The target is a UPF0033 domain-containing protein from unclassified Candidatus Rokubacteria, and the sequence used may be just one domain of it.

Target sequence: MPLGTDRKIDCLGLFCPVPILRVRDAMRQMQPGQVLEMISDDPASPADMQGWAARSGHELLEIDRTGAAFRFVVRKSR

The site runs from a target loop (F15, C16, P17) into a helical stretch bearing hydrophobic V18, I20 and L21 and charged R22, R24, D25 and R28. A second helical stretch adds D48, G51, W52 and R55. The binder is an 88-residue minibinder that meets this surface with its second and third helices and the loop between them.

Starting binder sequence: SSRLHREMARKALDILKNAPVSSVADAIEQANRRNRDEVLAFYAPKFKRMGFDVSPDELEFFAFFAMRGDLHMLFRGELERAWRKRLQ

Folding the sequences together gives this model.
């Protein structure tokens, strides 16, 4: 398990906007400062996560390619 | 619906040919804004059937995301070719 993540969600095989909606729902259960990791293989997810983070004010800390998938790390701001 | 997706693709293509735009994404956003009520009405029941509670103040954001994603998935080639012709 990566250190510093408080919640992890697997969105492999899911498509826009489902991964982002699942991130939003997970964030609703989290406290400010906590960190969520999400894995997706939807090519739209990098742009969607960037747009959602900008709208919500949460911090998109990392976008990494992990094999055929993308790994996102987001910190809840408030 | 495949009908709404085809209609929205046609509108985005018309915008790419005839209106001020900075990108394919910009053209889709303009098409979404011009057809807001139809796009929201199309996706709202889909989100509910998928088990998501999307409030009125979030619906536009997620519905516009969903439309952009669907148009990119279904019509990427046509949209990108129209954009390339715009750039010369």
């Amino acid at each position: 398990m990566p250190l510093g993540t408080d919640r992890k969600i697997d969105c492999l095989g899911l498509f826009c906007p489902v991964p982002i909606l699942r991130v939003r729902d997970a964030m609703r259960q989290m406290q400010p400062g906590q960190v969520l990791e999400m894995i997706s293989d939807d090519p739209a997810s990098p742009a969607d996560m960037q747009g959602w983070a900008a709208r919500s004010g949460h911090e998109l800390l990392e976008i990494d390619r992990t094999g055929a998938a993308f790994r996102f790390v987001v910190r809840k701001s408030r | 619906s495949s009908r709404l997706h085809r209609e929205m693709a046609r509108k985005a293509l018309d915008i790419l040919k005839n209106a001020p735009v900075s990108s394919v994404a910009d053209a889709i956003e303009q098409a979404n804004r011009r057809n807001r009520d139809e796009v929201l009405a199309f996706y709202a029941p889909k989100f509910k059937r998928m088990g998501f509670d999307v409030s009125p103040d979030e619906l536009e954001f997620f519905a516009f995301f969903a439309m952009r994603g669907d148009l990119h998935m279904l019509f990427r080639g046509e949209l990108e070719r129209a954009w390339r012709k715009r750039l010369q």

All structures and outcomes here are computed rather than measured, with a model's score for the interface standing in for binding. Each variant is compared with the working design, the best so far, and substitutions always refer to the binder.

## Variant 1: F52M and D53E

Substituting F52M and D53E in the loop gives a variant far inferior by the score. Originally, F52 lies against target V18, L21 and R22, and D53 forms a backbone hydrogen bond with target R24. The variant cannot be placed reliably, and this pairing does not separate the two effects.

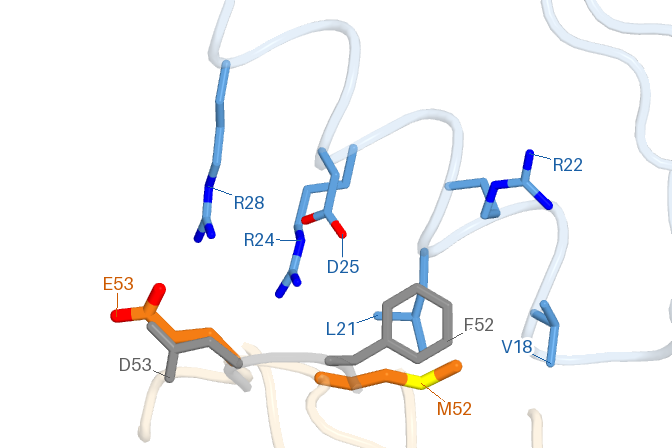
F52M and D53E near target V18, L21, R22 and R24, with old side chains gray, new ones orange and target residues blue. Dashes in these pictures mark polar contacts in a single prediction; the text goes by what most predictions agree on, which may be fewer bonds.

## Variant 2: F47Y

F47Y, in helix 2, is inferior by the score. Tyrosine keeps the phenylalanine's contacts with target P17 and L21, and binder F62 now reaches P17 too. No lost contact explains the drop, though the added hydroxyl may be awkward against this nonpolar patch.

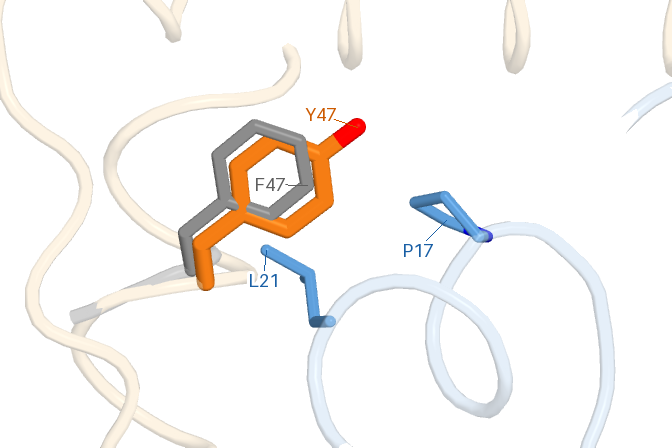
F47Y beside target P17 and L21.

## Variant 3: M50A

By the score, M50A is inferior. The methionine, also in helix 2, rests on target V18, whereas alanine makes no consistent contact. Shortening the side chain probably uncovers some hydrophobic surface.

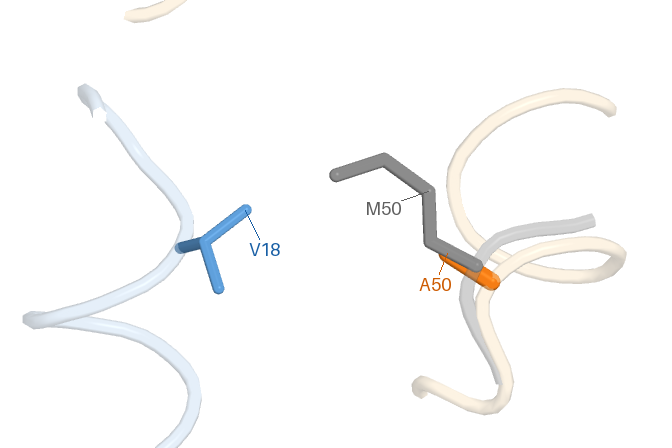
M50A beside target V18.

## Variant 4: F47N

F47N is far inferior by the score, and the model settles on no dependable arrangement. A small polar amide is presumably a poor replacement for the ring covering target P17 and L21.

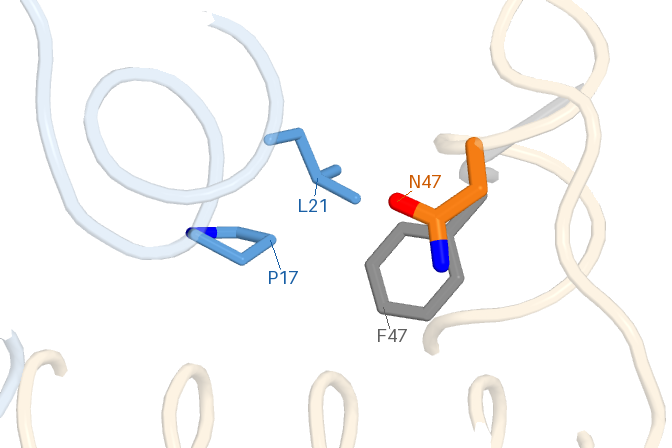
F47N with target P17 and L21.

## Variant 5: A66V

With A66V in helix 3, the variant is far inferior by the score. Valine touches target P17 just as alanine does, and binder M50 joins it there, but the salt bridge from binder R68 to target D48 is lost. I suspect the branched side chain is too bulky for this close approach and shifts the helix.

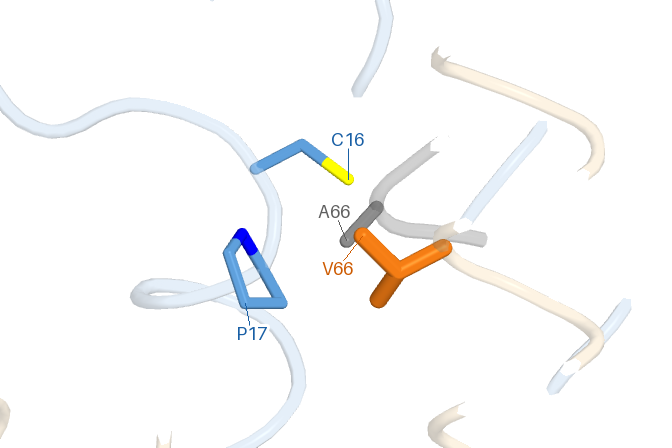
A66V next to target C16 and P17.

## Variant 6: F47I

F47I comes out inferior by the score. Isoleucine holds neither target P17 nor L21, and the surroundings rearrange. Binder F52 trades target V18 for D25, binder F62 and F65 gain target P17 and I20 respectively, and binder D57 loses its backbone hydrogen bond with target R55. Hydrophobicity alone seems insufficient without the ring's reach and shape.

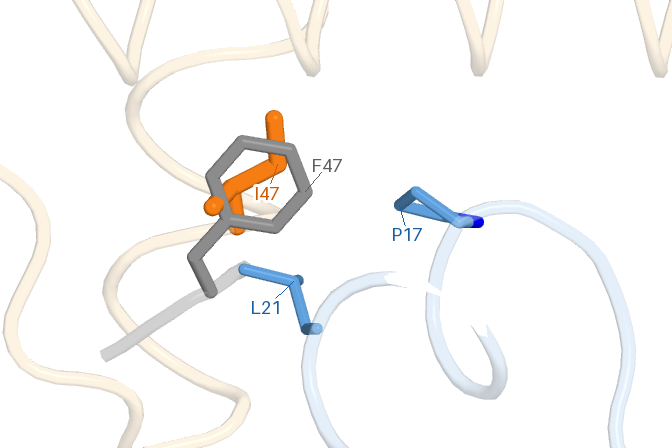
F47I near target P17 and L21.

## Variant 7: E58Q

The helix 3 substitution E58Q is inferior by the score. Glutamate lies along target R24 and forms salt bridges with both R24 and R28. Glutamine still reaches the two arginines, but through neutral hydrogen bonds, which suggests that the negative charge itself contributes.

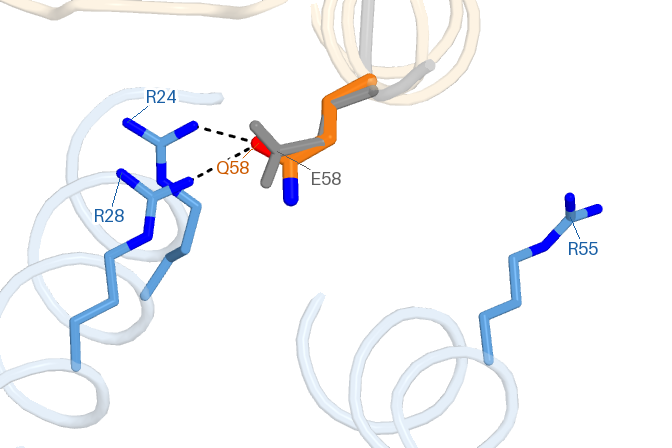
E58Q with target R24, R28 and R55.

## Variant 8: H72L

H72L is superior by the score and enters the working design. Neither histidine nor leucine makes a persistent target contact from this helix 3 position, so the contacts offer no explanation. Leucine generally favors helices and might steady the binder, but that is conjecture.

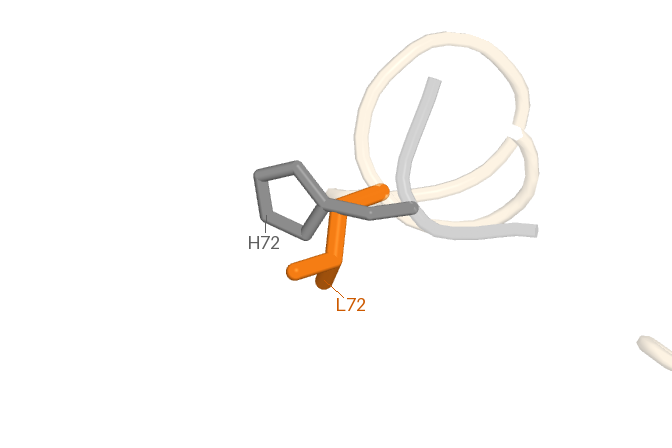
H72L, with no target residue close enough to draw.

## Variant 9: E58N

Against the new working design, E58N is far inferior by the score. No trustworthy complex emerges to replace the one in which glutamate bridges target R24 and R28. Asparagine lacks the charge, like glutamine, and is also one carbon shorter, so it may struggle even to hydrogen-bond with the arginines.

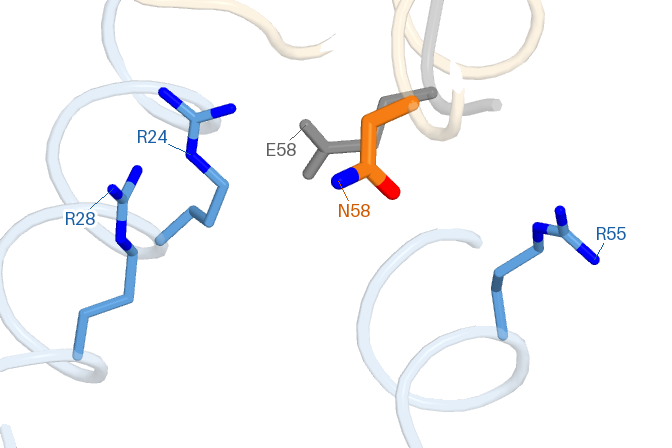
E58N near target R24, R28 and R55.

## Variant 10: F61R

F61R, in helix 3, proves far inferior by the score. Phenylalanine spreads across target G51, W52 and R55, while arginine retains only R55. Glycine's lack of a side chain leaves room for a flat ring; arginine probably fills that space poorly and brings a positive charge beside another.

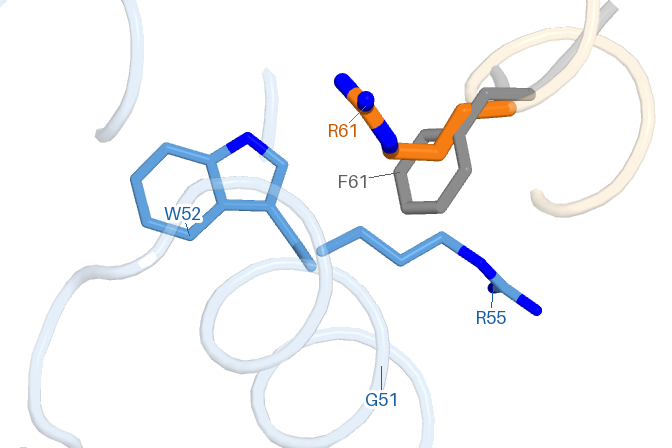
F61R against target G51, W52 and R55.

## Variant 11: F65A

By the score, F65A is superior, and it joins H72L in the working design. The helix 3 phenylalanine rests on target D48 and G51, whereas alanine only grazes target C16, I20 and D48. Meanwhile, binder F61 gains target I20. Removing one ring may let its neighbor settle more closely, so a large side chain in contact is not necessarily helping.

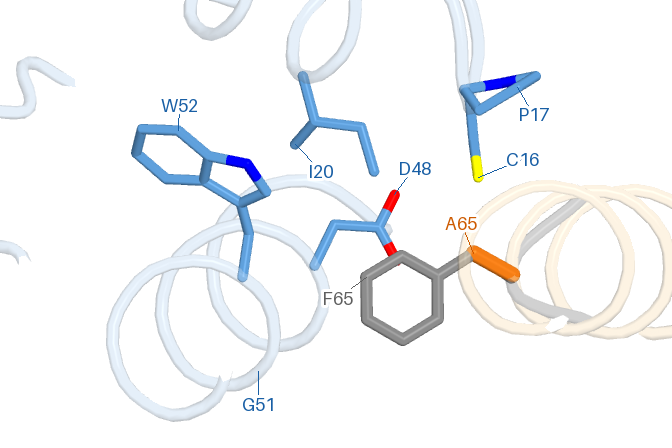
F65A amid target C16, I20, D48 and G51.

## Variant 12: E58Q and F62E

Together, E58Q and F62E are far inferior by the score, with no reliable placement on the target. The pair removes the charge facing target R24 and R28 and puts a carboxylate where F62, in helix 3, nestles among target I20, L21, R24 and W52. Burying that charge is probably costly, although E58Q already carries a penalty of its own.

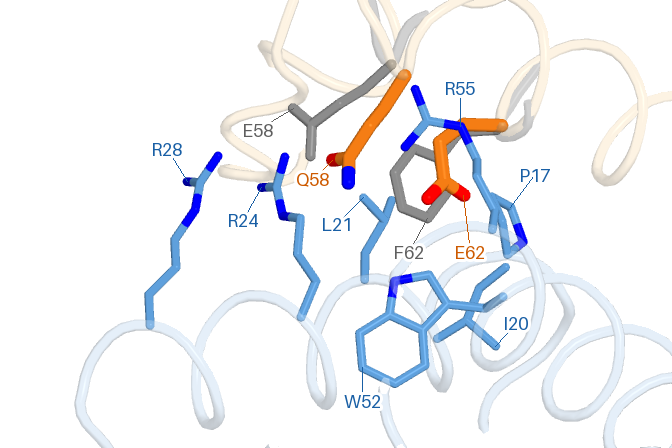
E58Q and F62E laid onto the earlier design's pose, near target I20, L21, R24, R28 and W52.

## Variant 13: E58N and F61V

Combining E58N with F61V gives a variant far inferior by the score, and its position is uncertain. It gives up both the glutamate that pairs with target R24 and R28 and the ring covering target I20, G51, W52 and R55. E58N alone causes a large drop, so valine's share cannot be judged.

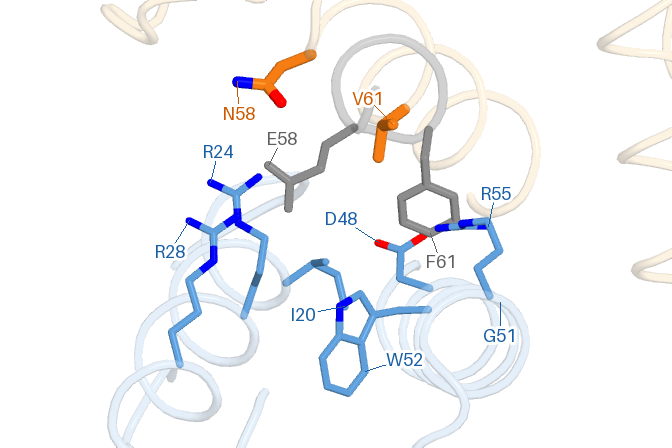
E58N and F61V with target I20, R24, R28, G51, W52 and R55.

## Variant 14: S22R and F62Y

The pair S22R and F62Y is superior by the score, and both are carried forward. Binder position 22, in a loop, has no stable target contact before or after. Tyrosine 62 keeps the ring's contacts with target I20, L21, R24 and W52 and adds a hydrogen bond to W52.

Binder M73 also regains the contact with target F15 seen at the start, while binder E58 stops lying along target R24 but keeps its salt bridges. The new hydrogen bond is a plausible source of the gain, though neither substitution is tested alone.

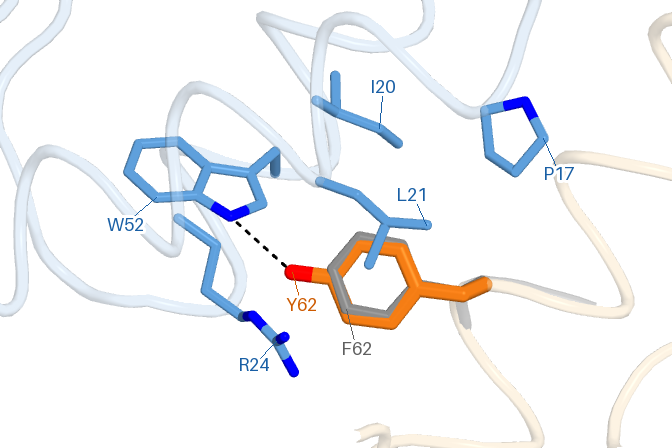
F62Y among target I20, L21, R24 and W52.

## Variant 15: F52W and M73Q

F52W with M73Q is far inferior by the score. Tryptophan keeps target V18 and L21 but loses R22, and glutamine gives up the methionine's contact with target F15 at the helix 3 end of the site. Binder F47 also leaves target L21, while binder E58 returns to lie along target R24. An oversized ring, the loss of a hydrophobic contact, or both could be responsible.

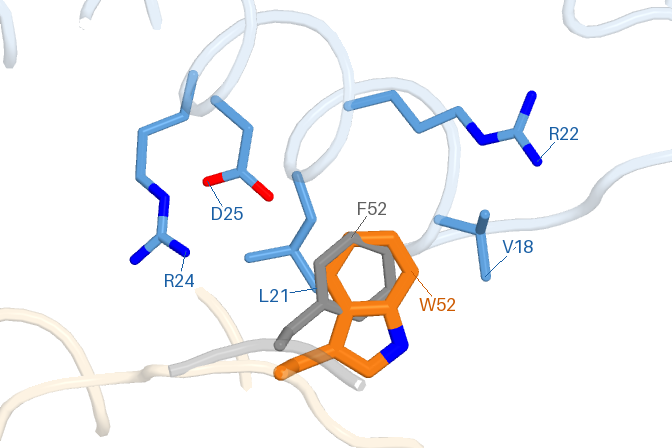
F52W beside target V18, L21 and R22.

## Variant 16: F52M

On its own, F52M is far inferior by the score. Of the phenylalanine's three target partners, V18, L21 and R22, methionine keeps only L21. Binder F47 again loses L21, and new contacts from binder V54 to target L21 and binder E58 to target R24 do not compensate. Taken with the tryptophan variant, this suggests that phenylalanine's particular shape fits here and helps position F47.

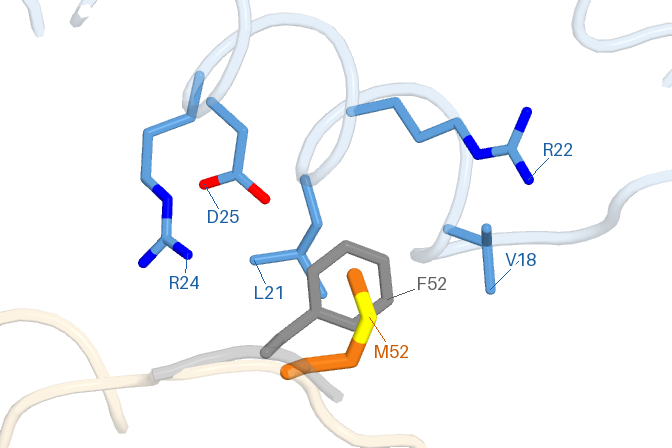
F52M near target V18, L21 and R22.

## Variant 17: V54E

The loop substitution V54E is far inferior by the score. Valine only brushes target L21 and R24, whereas glutamate lies against R24 and forms a salt bridge with it. Binder D53 gains a salt bridge to target R28, and binder E58 reaches target R55.

However, binder F47 loses target P17, and binder F52 exchanges target V18 and R22 for R24. The extra charge seems to draw the loop toward these arginines at the expense of hydrophobic packing.

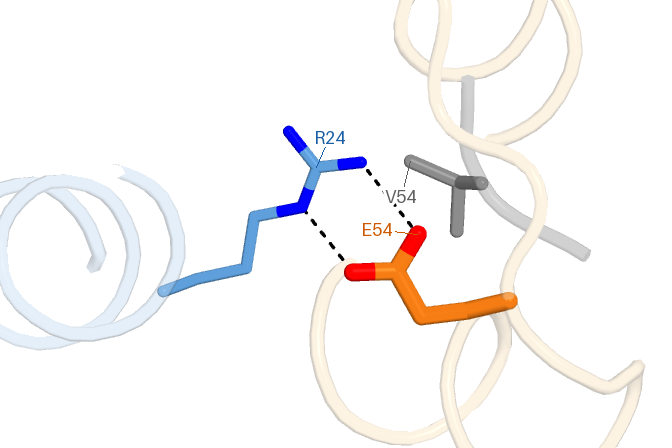
V54E beside target R24, with the old binder laid onto the new pose.

## Variant 18: Y62N

By the score, Y62N is far inferior. Asparagine touches only target L21, giving up I20, R24 and W52 along with the hydrogen bond. Binder V54 moves onto L21 and binder F47 comes off it. A polar group apparently suits this position when an aromatic ring carries it and fills the surrounding space.

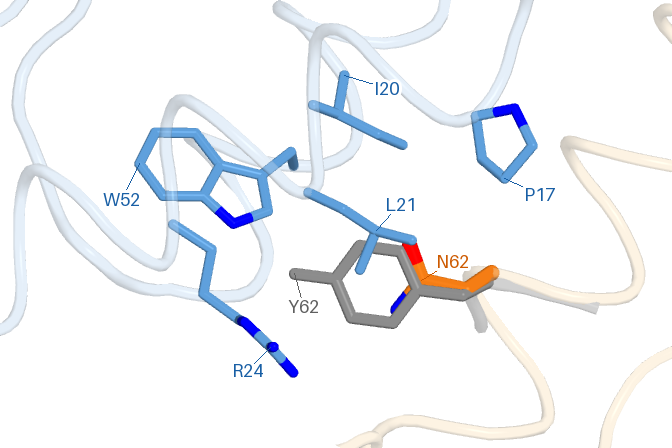
Y62N with target I20, L21, R24 and W52.

## Variant 19: E58Y and F61V

E58Y paired with F61V is far inferior by the score, leaving no credible arrangement to inspect. Tyrosine cannot reproduce the salt bridges to target R24 and R28, and valine is probably too small to span target I20, G51, W52 and R55. Their separate costs are unresolved.

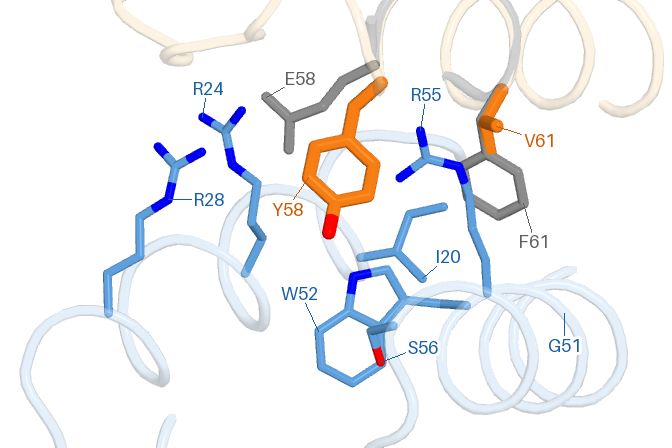
E58Y and F61V laid onto the earlier design's pose, near target I20, R24, R28, G51, W52 and R55.

## What the target favors

The best design overall is variant 14, carrying S22R, F62Y, F65A and H72L. It is far superior to the start by the score, and its interface is predicted with confidence.

Final binder sequence: SSRLHREMARKALDILKNAPVRSVADAIEQANRRNRDEVLAFYAPKFKRMGFDVSPDELEFYAFAAMRGDLLMLFRGELERAWRKRLQ

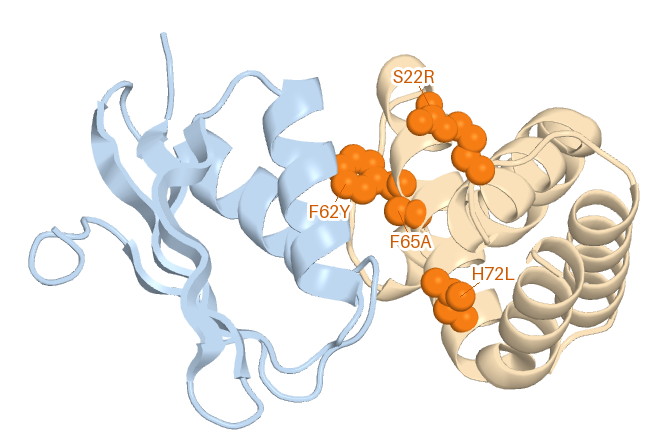
The final complex, with the target pale blue, the binder pale orange and side chains that differ from the start as orange spheres.

The predictions favor four aromatic side chains on the binder: F47 over target P17 and L21, F52 across target V18, L21 and R22, F61 over target I20, G51, W52 and R55, and Y62 among target I20, L21, R24 and W52, hydrogen-bonded to the last. They also favor glutamate at binder position 58, with the charge and length to engage target R24 and R28, and alanine at 65 and 66.

Around this core, binder R68 pairs with target D48, binder M73 covers target F15, and binder D53 and D57 make backbone hydrogen bonds with target R24 and R55, though none is changed alone. Methionine is preferred to alanine at binder position 50, despite not being a steady contact in the final model, and leucine to histidine at 72, for reasons the contacts do not reveal.

The predictions disfavor replacing the rings with small polar, charged or aliphatic side chains, adding a hydroxyl at 47, neutralizing 58, enlarging 66, or adding an acid at 54, where a new salt bridge comes with the loss of hydrophobic contacts.